Minibinder variants against bacterial D-sorbitol dehydrogenase

The target is a bacterial membrane-bound, FAD-containing D-sorbitol dehydrogenase, and the chain used here may be only one part of the enzyme. The site is a mostly helical surface with a few adjoining loops.

Target sequence: MIERFLAFSAEVTAFTEFELRGTGQAEAYLTAVEGVIGGVLLGELLDAYERVPRGSKDKRVSGLRREIFGDEKLGPIARNIIKLWYIGIWYELPHAWTEAFGAIEKNVLFMVSASAYTEGLLWVAIGANPPGAKGPGYGSWVGPPQIEKA

Starting binder, 92 residues: PSRRSRLLDRVAREVTEELRRRGARVIVHRMGEDVAALVVETPEFQLIIALKVEEGLRVTLKPIPLENPPTPEGKRRMREFLRAAEEIARAA

The two are predicted to dock like this:
Amino acid sequence: MIERFLAFSAEVTAFTEFELRGTGQAEAYLTAVEGVIGGVLLGELLDAYERVPRGSKDKRVSGLRREIFGDEKLGPIARNIIKLWYIGIWYELPHAWTEAFGAIEKNVLFMVSASAYTEGLLWVAIGANPPGAKGPGYGSWVGPPQIEKA
Amino acid sequence: PSRRSRLLDRVAREVTEELRRRGARVIVHRMGEDVAALVVETPEFQLIIALKVEEGLRVTLKPIPLENPPTPEGKRRMREFLRAAEEIARAA
């Protein structure tokens, strides 16, 4: 399960599995995703990922669009997993999604943990340090994301 | 609030307003004093725009696409959104 989740995550975030393991977040994110959407739906996503044809990058991108990102049920979940890796936050699935596929009690906005915030891929992607990088990274409360809704 | 924090807040607000005017939904995350992440969604594409305050009170912008746009028009729209955001960040 974790190996399948990491393979999917690496491809869609554009980081290697080694880099993702280095965040220390892989099991926590897998647990969070399964905790929200359940094992059946997570299995559907990973099965869809494994149906993507082997081949060139262009063929992979097209297959990912067909099997996952263009799918009304799986696409929003996949995009949420990418956001989870970059920012450490699970976003509520769109209202249209819950109307089409059913409400999920645990589908609310939440940050997985303080370490998810500091270990997010965003910092690496922009060449920045999480707050508190001047010394040891002990201050997990040093500027967690504030959510502003327009 | 520091001068860096105020600059970041102003640029994030201006980018958000411009992208919303162009039809995007934008969720803003303040990530410490020097970084803001804008989660940008349109029917054609989704991306994260990271804004970073550099030394010398300069703001830089890094796009992180959440998925490739499915059509040539979607790709063109994403580039237009990014160009607008970059101009605002550069002008700050």
């Amino acid at each position: 399960m974790i190996e399948r989740f990491l393979a999917f995550s690496a491809e869609v975030t554009a980081f290697t599995e080694f880099e993702l393991r280095g965040t220390g977040q892989a099991e926590a994110y897998l647990t969070a995703v399964e905790g929200v959407i359940g094992g059946v739906l997570l299995g559907e996503l990973l099965d869809a990922y494994e149906r993507v044809p082997r081949g060139s990058k262009d063929k992979r991108v097209s297959g990912l669009r067909r099997e996952i990102f263009g799918d009304e049920k799986l696409g929003p979940i996949a995009r949420n997993i990418i956001k989870l890796w970059y920012i450490g936050i699970w976003y509520e699935l769109p209202h249209a999604w819950t109307e089409a596929f059913g409400a999920i009690e645990k589908n609310v906005l939440f940050m997985v943990s303080a370490s998810a915030y500091t270990e997010g891929l965003l910092w690496v992607a922009i060449g920045a340090n999480p707050p508190g990088a001047k010394g040891p990274g002990y201050g997990s409360w040093v500027g967690p994301p504030q959510i502003e809704k327009a | 609030p520091s001068r860096r924090s105020r600059l970041l807040d102003r640029v994030a607000r201006e980018v958000t307003e411009e992208l919303r005017r162009r039809g995007a939904r934008v969720i803003v995350h303040r990530m410490g004093e020097d970084v803001a992440a804008l989660v940008v969604e349109t029917p054609e594409f989704q991306l994260i725009i990271a804004l970073k305050v550099e030394e010398g009170l300069r703001v830089t912008l890094k796009p992180i696409p959440l998925e490739n746009p499915p059509t040539p028009e979607g790709k063109r729209r994403m580039r237009e959104f990014l160009r607008a955001a970059e101009e605002i960040a550069r002008a700050a």

The target's helices present the nonpolar and aromatic residues I82, Y86, I87, Y117, L122, W123 and I126, along with the basic R65, R79 and K83. Loops contribute I89, Y91 and a tail around I147. The binder faces the site with a four-stranded sheet and its loops. All structures and outcomes here are computed predictions, and none has been measured. Each mutant is made from, and compared with, the best design so far, called the template.

The binder loop change P69D ranks level with the starting design, which stays as the template. The proline's backbone hydrogen bonds to target R65, whereas the aspartate only grazes that arginine and forms no salt bridge. Backbone bonds from binder V28 and R30 to the target's tail also disappear, with no evident cost.

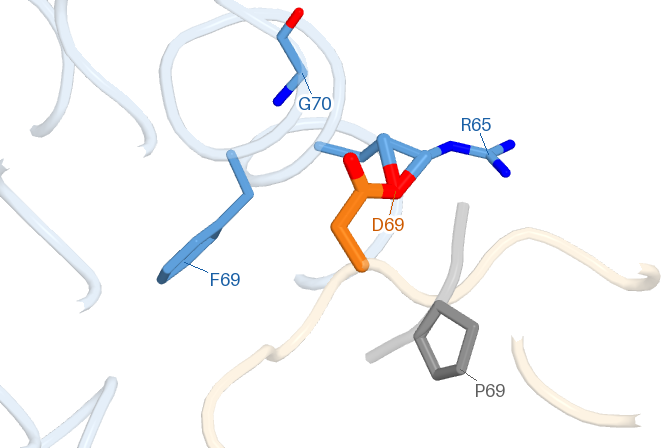
P69D near target R65 and F69, with the old binder laid onto the new pose, the old side chain in gray, the new one in orange and target residues in blue. Each close-up shows one of several predicted models, with close polar atoms joined by dashes; the discussion ignores those that don't recur across predictions.

R20E, in the binder's first helix, leaves the ranking about where it was and is not kept. The arginine rests against target A150, while the glutamate has no lasting partner. Elsewhere, binder K62 gains a hydrogen bond to the backbone of target A125. The tolerance of a charge reversal suggests that contact with the tip of the tail matters little.

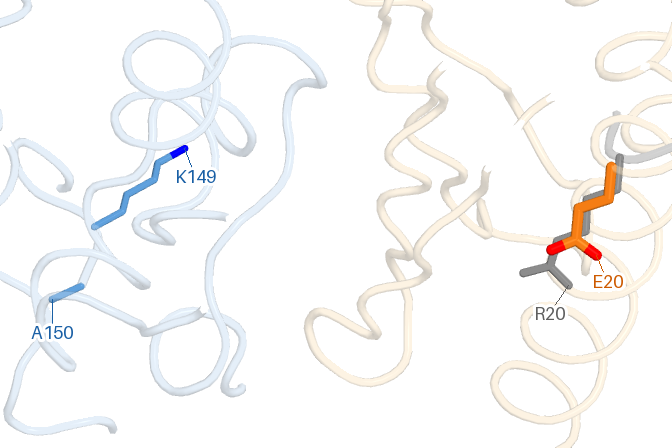
R20E beside target K149 and A150.

A mutant combining I27A in the first strand, M31S in the following loop and A37K in the second strand ranks far lower. Binder M31 had lain among target I87, Y117, L122, W123 and P145, of which serine retains only W123, and A27 scarcely reaches target Y91. K37 hydrogen bonds to the backbone of target Y86 but brings a charge up against I87, L122 and W123, and the pose shifts. Stripping nonpolar cover from this patch while adding a charge is a likely cause, though the changes cannot be judged separately.

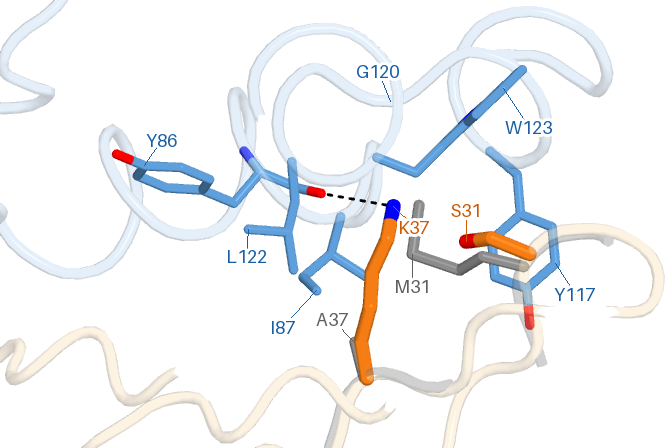
M31S and A37K among target Y86, I87, Y117, L122 and W123, with the old binder laid onto the new pose.

With K62E in the binder's fourth strand, the rank is essentially unchanged, and so the template stands. The lysine skims target A125 and I126, and the glutamate settles more closely against I126. Binder M31 gains a backbone hydrogen bond to target Y117 as several tail contacts fall away. Neither charge seems to be preferred here.

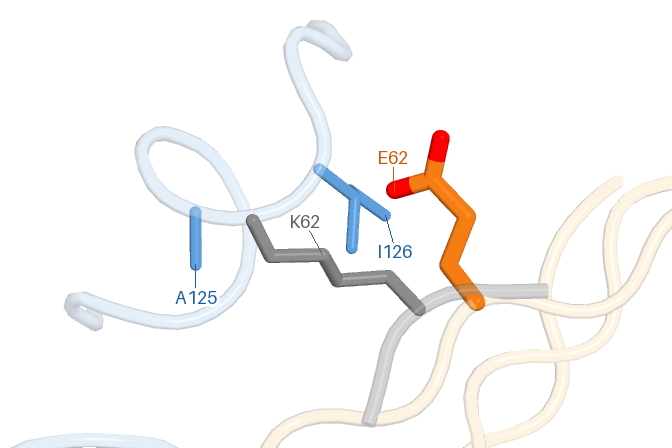
K62E next to target A125 and I126.

R30Y, in the first strand, ranks on a par with the template and is set aside. The arginine pairs backbone to backbone with target Q146, while the tyrosine only brushes it. This link to the tail appears dispensable.

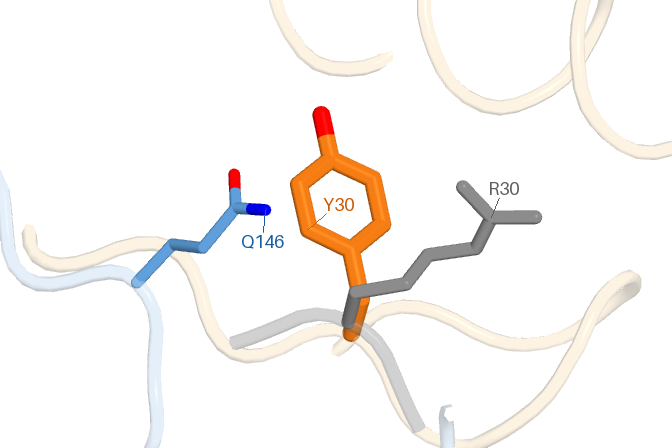
R30Y beside target Q146.

Together, H29Y in the first strand and A50F in the third rank far lower. In the template, binder H29 hydrogen bonds to target Y91 and lies against P145 and I147, and binder A50 meets target I126. The mutant cannot be placed reliably on the target, so its contacts are unknown. Either larger ring might crowd a closely fitting spot.

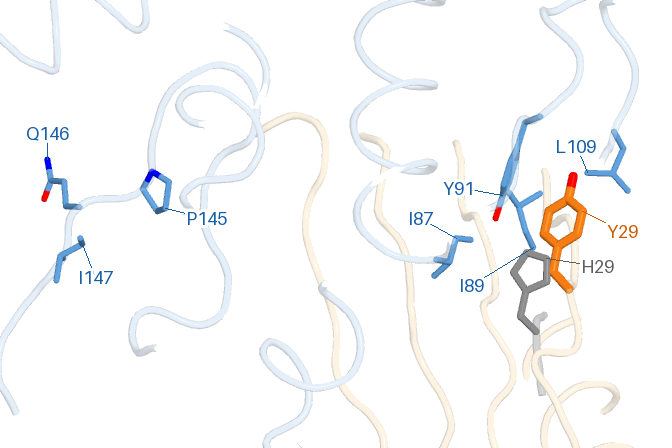
H29Y with target I87, I89, Y91, P145 and I147.

The mutant carrying I27S and V28I in the first strand and A37M in the second ranks lower. S27 keeps little of the isoleucine's contact with target Y91, and I28 loses the backbone hydrogen bond to target E148. M37 reaches target I87 and L122 more fully than alanine does, but binder A50 comes away from target I126. Extra bulk in mid-sheet may hold neighboring residues off the surface, although the loss at position 27 could equally be responsible.

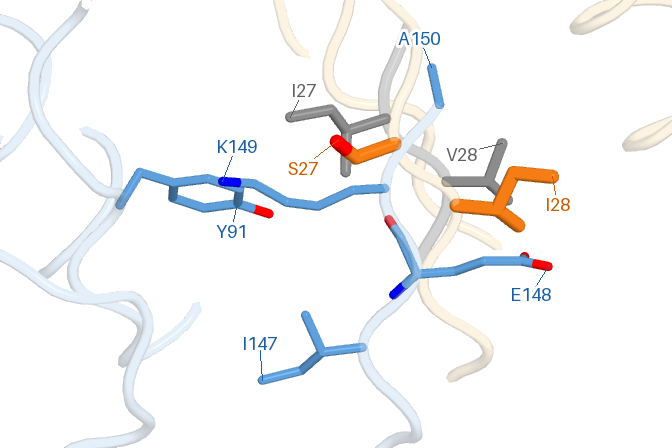
I27S and V28I near target Y91, E148 and A150.

On its own, E41G in the second strand ranks lower. The glutamate forms a salt bridge with target K83, and glycine leaves nothing to take its place. The backbone bond between binder R30 and target Q146 also goes, but earlier mutants lose it harmlessly. The missing charge pair is a likelier cause, perhaps compounded by glycine's poor fit in strands.

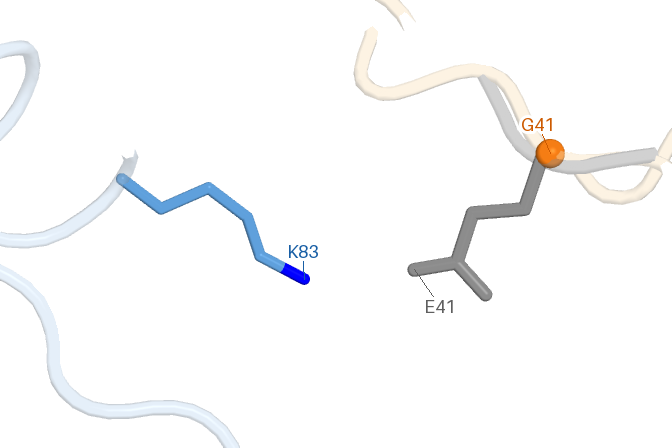
E41G beside target K83.

Pairing I48D in the third strand with P70D in a loop gives a far lower rank. Binder I48 lightly touches target K83, Y86, I87 and L122, and binder P70 just reaches target R65. No dependable pose emerges for the mutant. A plausible reading is that aspartate at 48 would have to shed its water beside a largely nonpolar surface, though losing the proline's rigidity may also count.

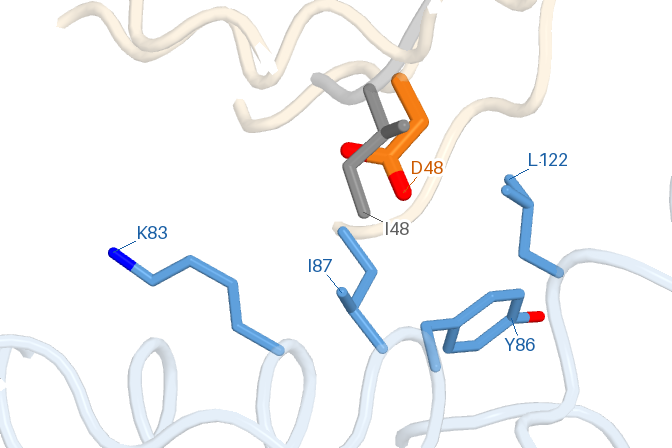
I48D with target K83, Y86, I87 and L122.

V28A, in the first strand, ranks higher and becomes the template. The valine's backbone bonds to target E148, whereas the alanine's bonds to I147, against which it also rests. Binder M31 and K62 gain hydrogen bonds to target Y117 and A125, respectively, while binder R20, H29 and R30 give up tail contacts. A smaller side chain may let the strand and the tail settle together more comfortably.

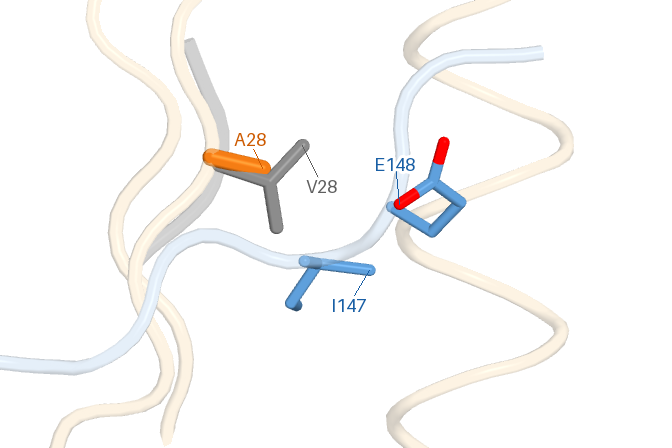
V28A beside target I147 and E148.

D9E and R20G, both in the first helix, together rank lower than this template. Position 9 trades a faint contact with target I147 for one with W141, and position 20 loses its slight touch on the tail. The pose shifts, bringing binder A12 and A36 onto target W141 and separating binder A28 from target I147. That separation could explain the result, as could a glycine loosening the helix.

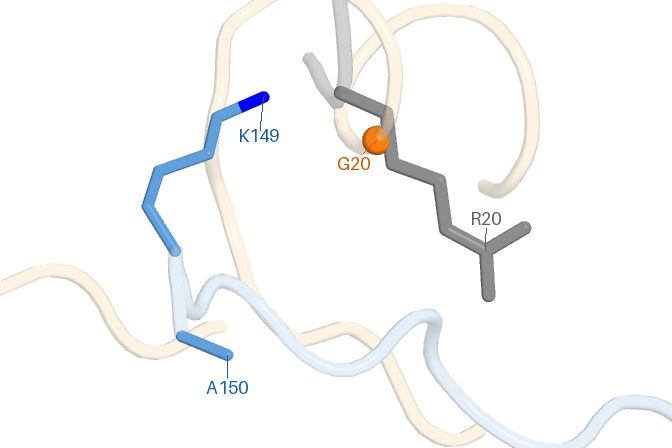
R20G near target K149 and A150.

Combining H29L in the first strand with the loop changes L66I and T71E yields a lower rank. Leucine keeps the histidine's contact with target I89 but loses P144 and Y91, including the hydrogen bond to the latter. I66 still meets target I82 and K83 and adds R79, and the previously unengaged position 71 forms a salt bridge with target R65. In the shifted pose, however, binder M31 leaves target I87 and binder A28 leaves I147. The new charge pair apparently does not make up for the disruption around the first strand.

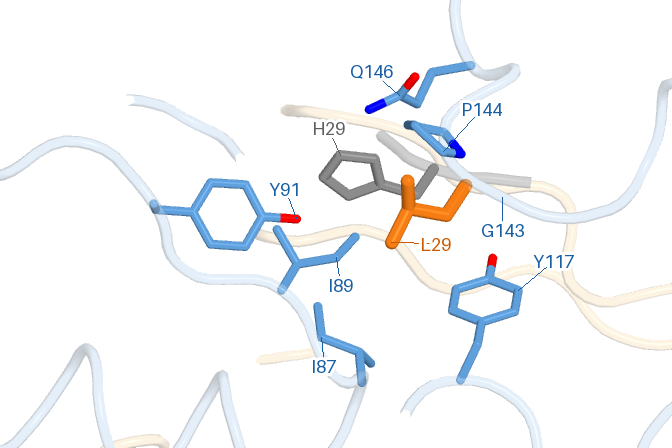
H29L among target I87, I89, Y91 and P144.

The loop changes G32S and N68D together rank higher, and both pass into the template. Where glycine hardly meets the target, S32 lies against W123 and P131. D68 turns a glancing contact with target V61 into a closer one and engages R65 through a salt bridge and a backbone hydrogen bond. Binder A28 loses its backbone bond to target I147. Both the added surface contact and the complementary charge are plausible gains, and neither can be credited alone.

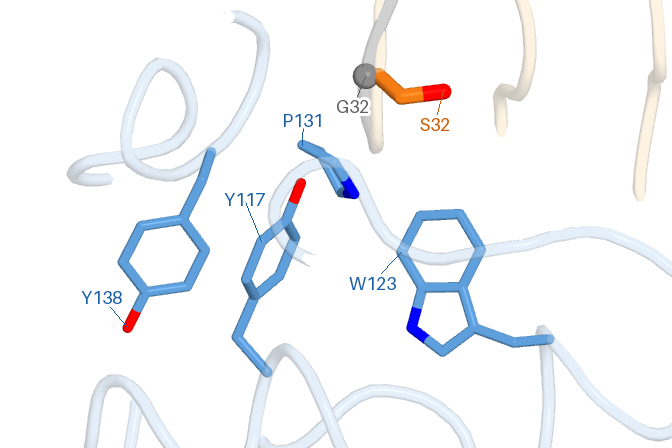
G32S with target Y117, W123 and P131.

T60R, in the fourth strand, makes no real difference to the rank and is not carried forward. Threonine has no regular partner, while arginine leans on target I126 and hydrogen bonds to its backbone. Elsewhere, binder A37 gains contact with target L122, binder V39 loses target K83, and binder K75 approaches the like-charged target R65. The gains and losses may simply cancel.

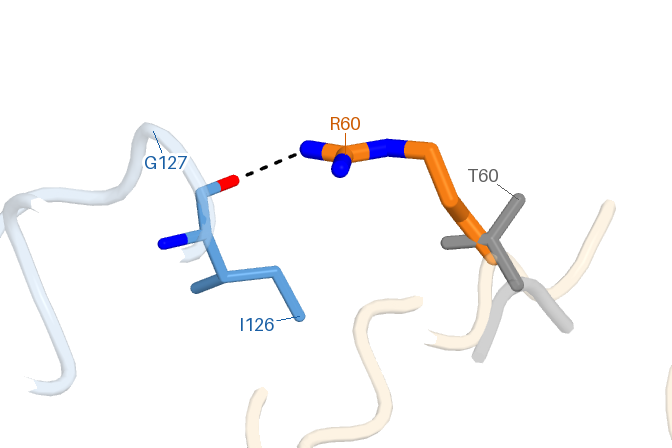
T60R beside target I126 and G127.

A mutant with E17D in the first helix, V39F in the second strand and K52N in the third ranks higher and takes over as the template. Position 17 stays clear of the target throughout, and N52 gives up the lysine's contacts with target G127 and A128. Valine at 39 touches target K83 and Y91, whereas phenylalanine spreads across K83, Y86 and I87. The pose shifts, with binder H29 reaching target I87 and binder A37 reaching L122. An aromatic ring covering nonpolar surface is the most visible explanation, but it is not tested apart from the other changes.

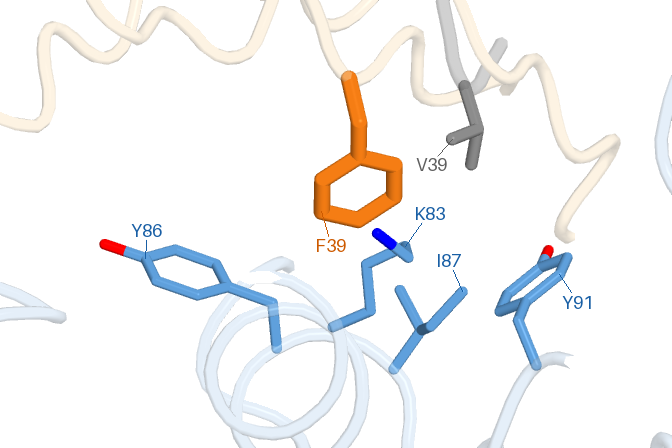
V39F among target K83, Y86, I87 and Y91.

The first-strand change A28K ranks lower. By now the alanine only skirts target I147 and E148, and the lysine adds a salt bridge to E148. Farther off, binder Q46 gains contact with target R79, while binder L66 and P70 lose target T13 and D58, respectively. Since alanine also outranks valine here, small size may matter more than a charge pair with the tail.

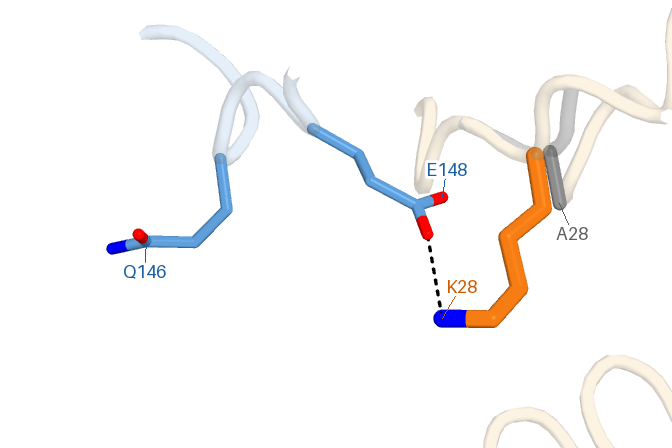
A28K near target Q146 and E148.

With I27L in the first strand, M31T in the adjoining loop and E41Q in the second strand, the design ranks far lower. L27 preserves the contacts with target K83 and Y91. T31 keeps the backbone bond to target Y117 and still meets L122 and W123, but lacks the methionine's packing against I87 and Y117. Q41 stays beside target R79 without the salt bridge that glutamate makes there in this template. The shorter side chain at 31 and the neutral one at 41 are the likelier causes, in line with earlier mutants at both positions.

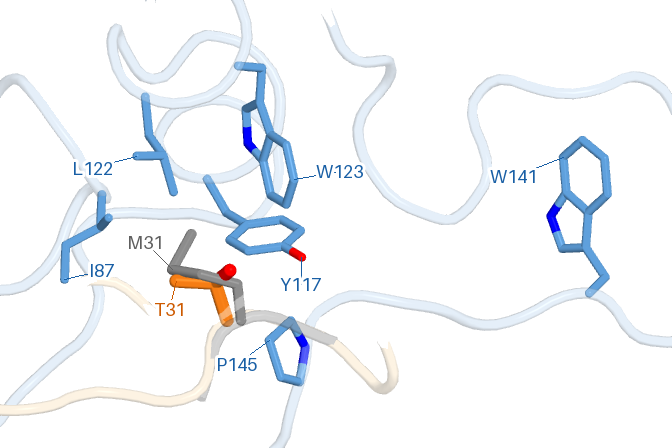
M31T among target I87, Y117, L122 and W123.

The best design overall carries E17D, V28A, G32S, V39F, K52N and N68D. It ranks far higher than the starting binder, and its interface is predicted with confidence.

Final binder sequence: PSRRSRLLDRVAREVTDELRRRGARVIAHRMSEDVAALFVETPEFQLIIALNVEEGLRVTLKPIPLEDPPTPEGKRRMREFLRAAEEIARAA

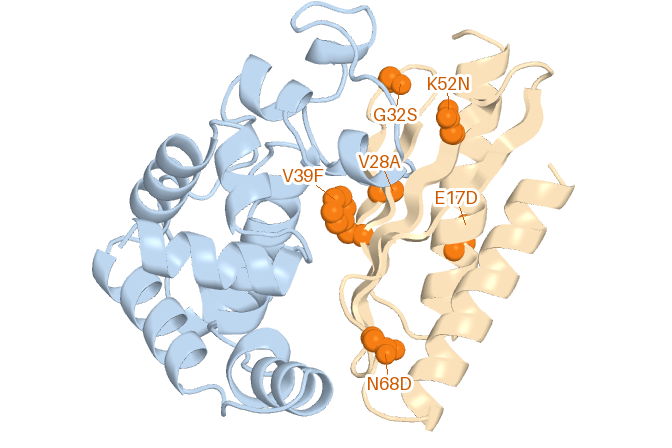
The whole final complex, with the target in pale blue, the binder in pale orange and the side chains that differ from the start as orange spheres.

The predictions favor a binder that lays a nonpolar sheet face over target Y86, I87, L122, W123 and I126. On the binder, this means a long hydrophobic side chain at 31, an aromatic one at 39, and aliphatic support from I27, V35, I48, I64 and L66. Histidine at 29 supplies a hydrogen bond to target Y91. Alanine is favored at 28, and probably at 37 and 50, although those two, like most of the core, are varied only alongside other changes.

Around that core, the predictions favor acidic binder residues facing the target's basic ones. E41 pairs with target K83 or R79, depending on the pose. The loop holding E67 and D68 serves target R65, with E67 making the final salt bridge and D68 ending up near the like-charged target D58. Binder positions 20, 30, 60, 62 and 69 each tolerate a change in charge. The things to avoid are charges or extra bulk at binder position 37, a charge at 48, short replacements at 27 and 31, and the loss of H29 or E41. An added salt bridge or hydrogen bond at the rim does not by itself ensure better predicted binding.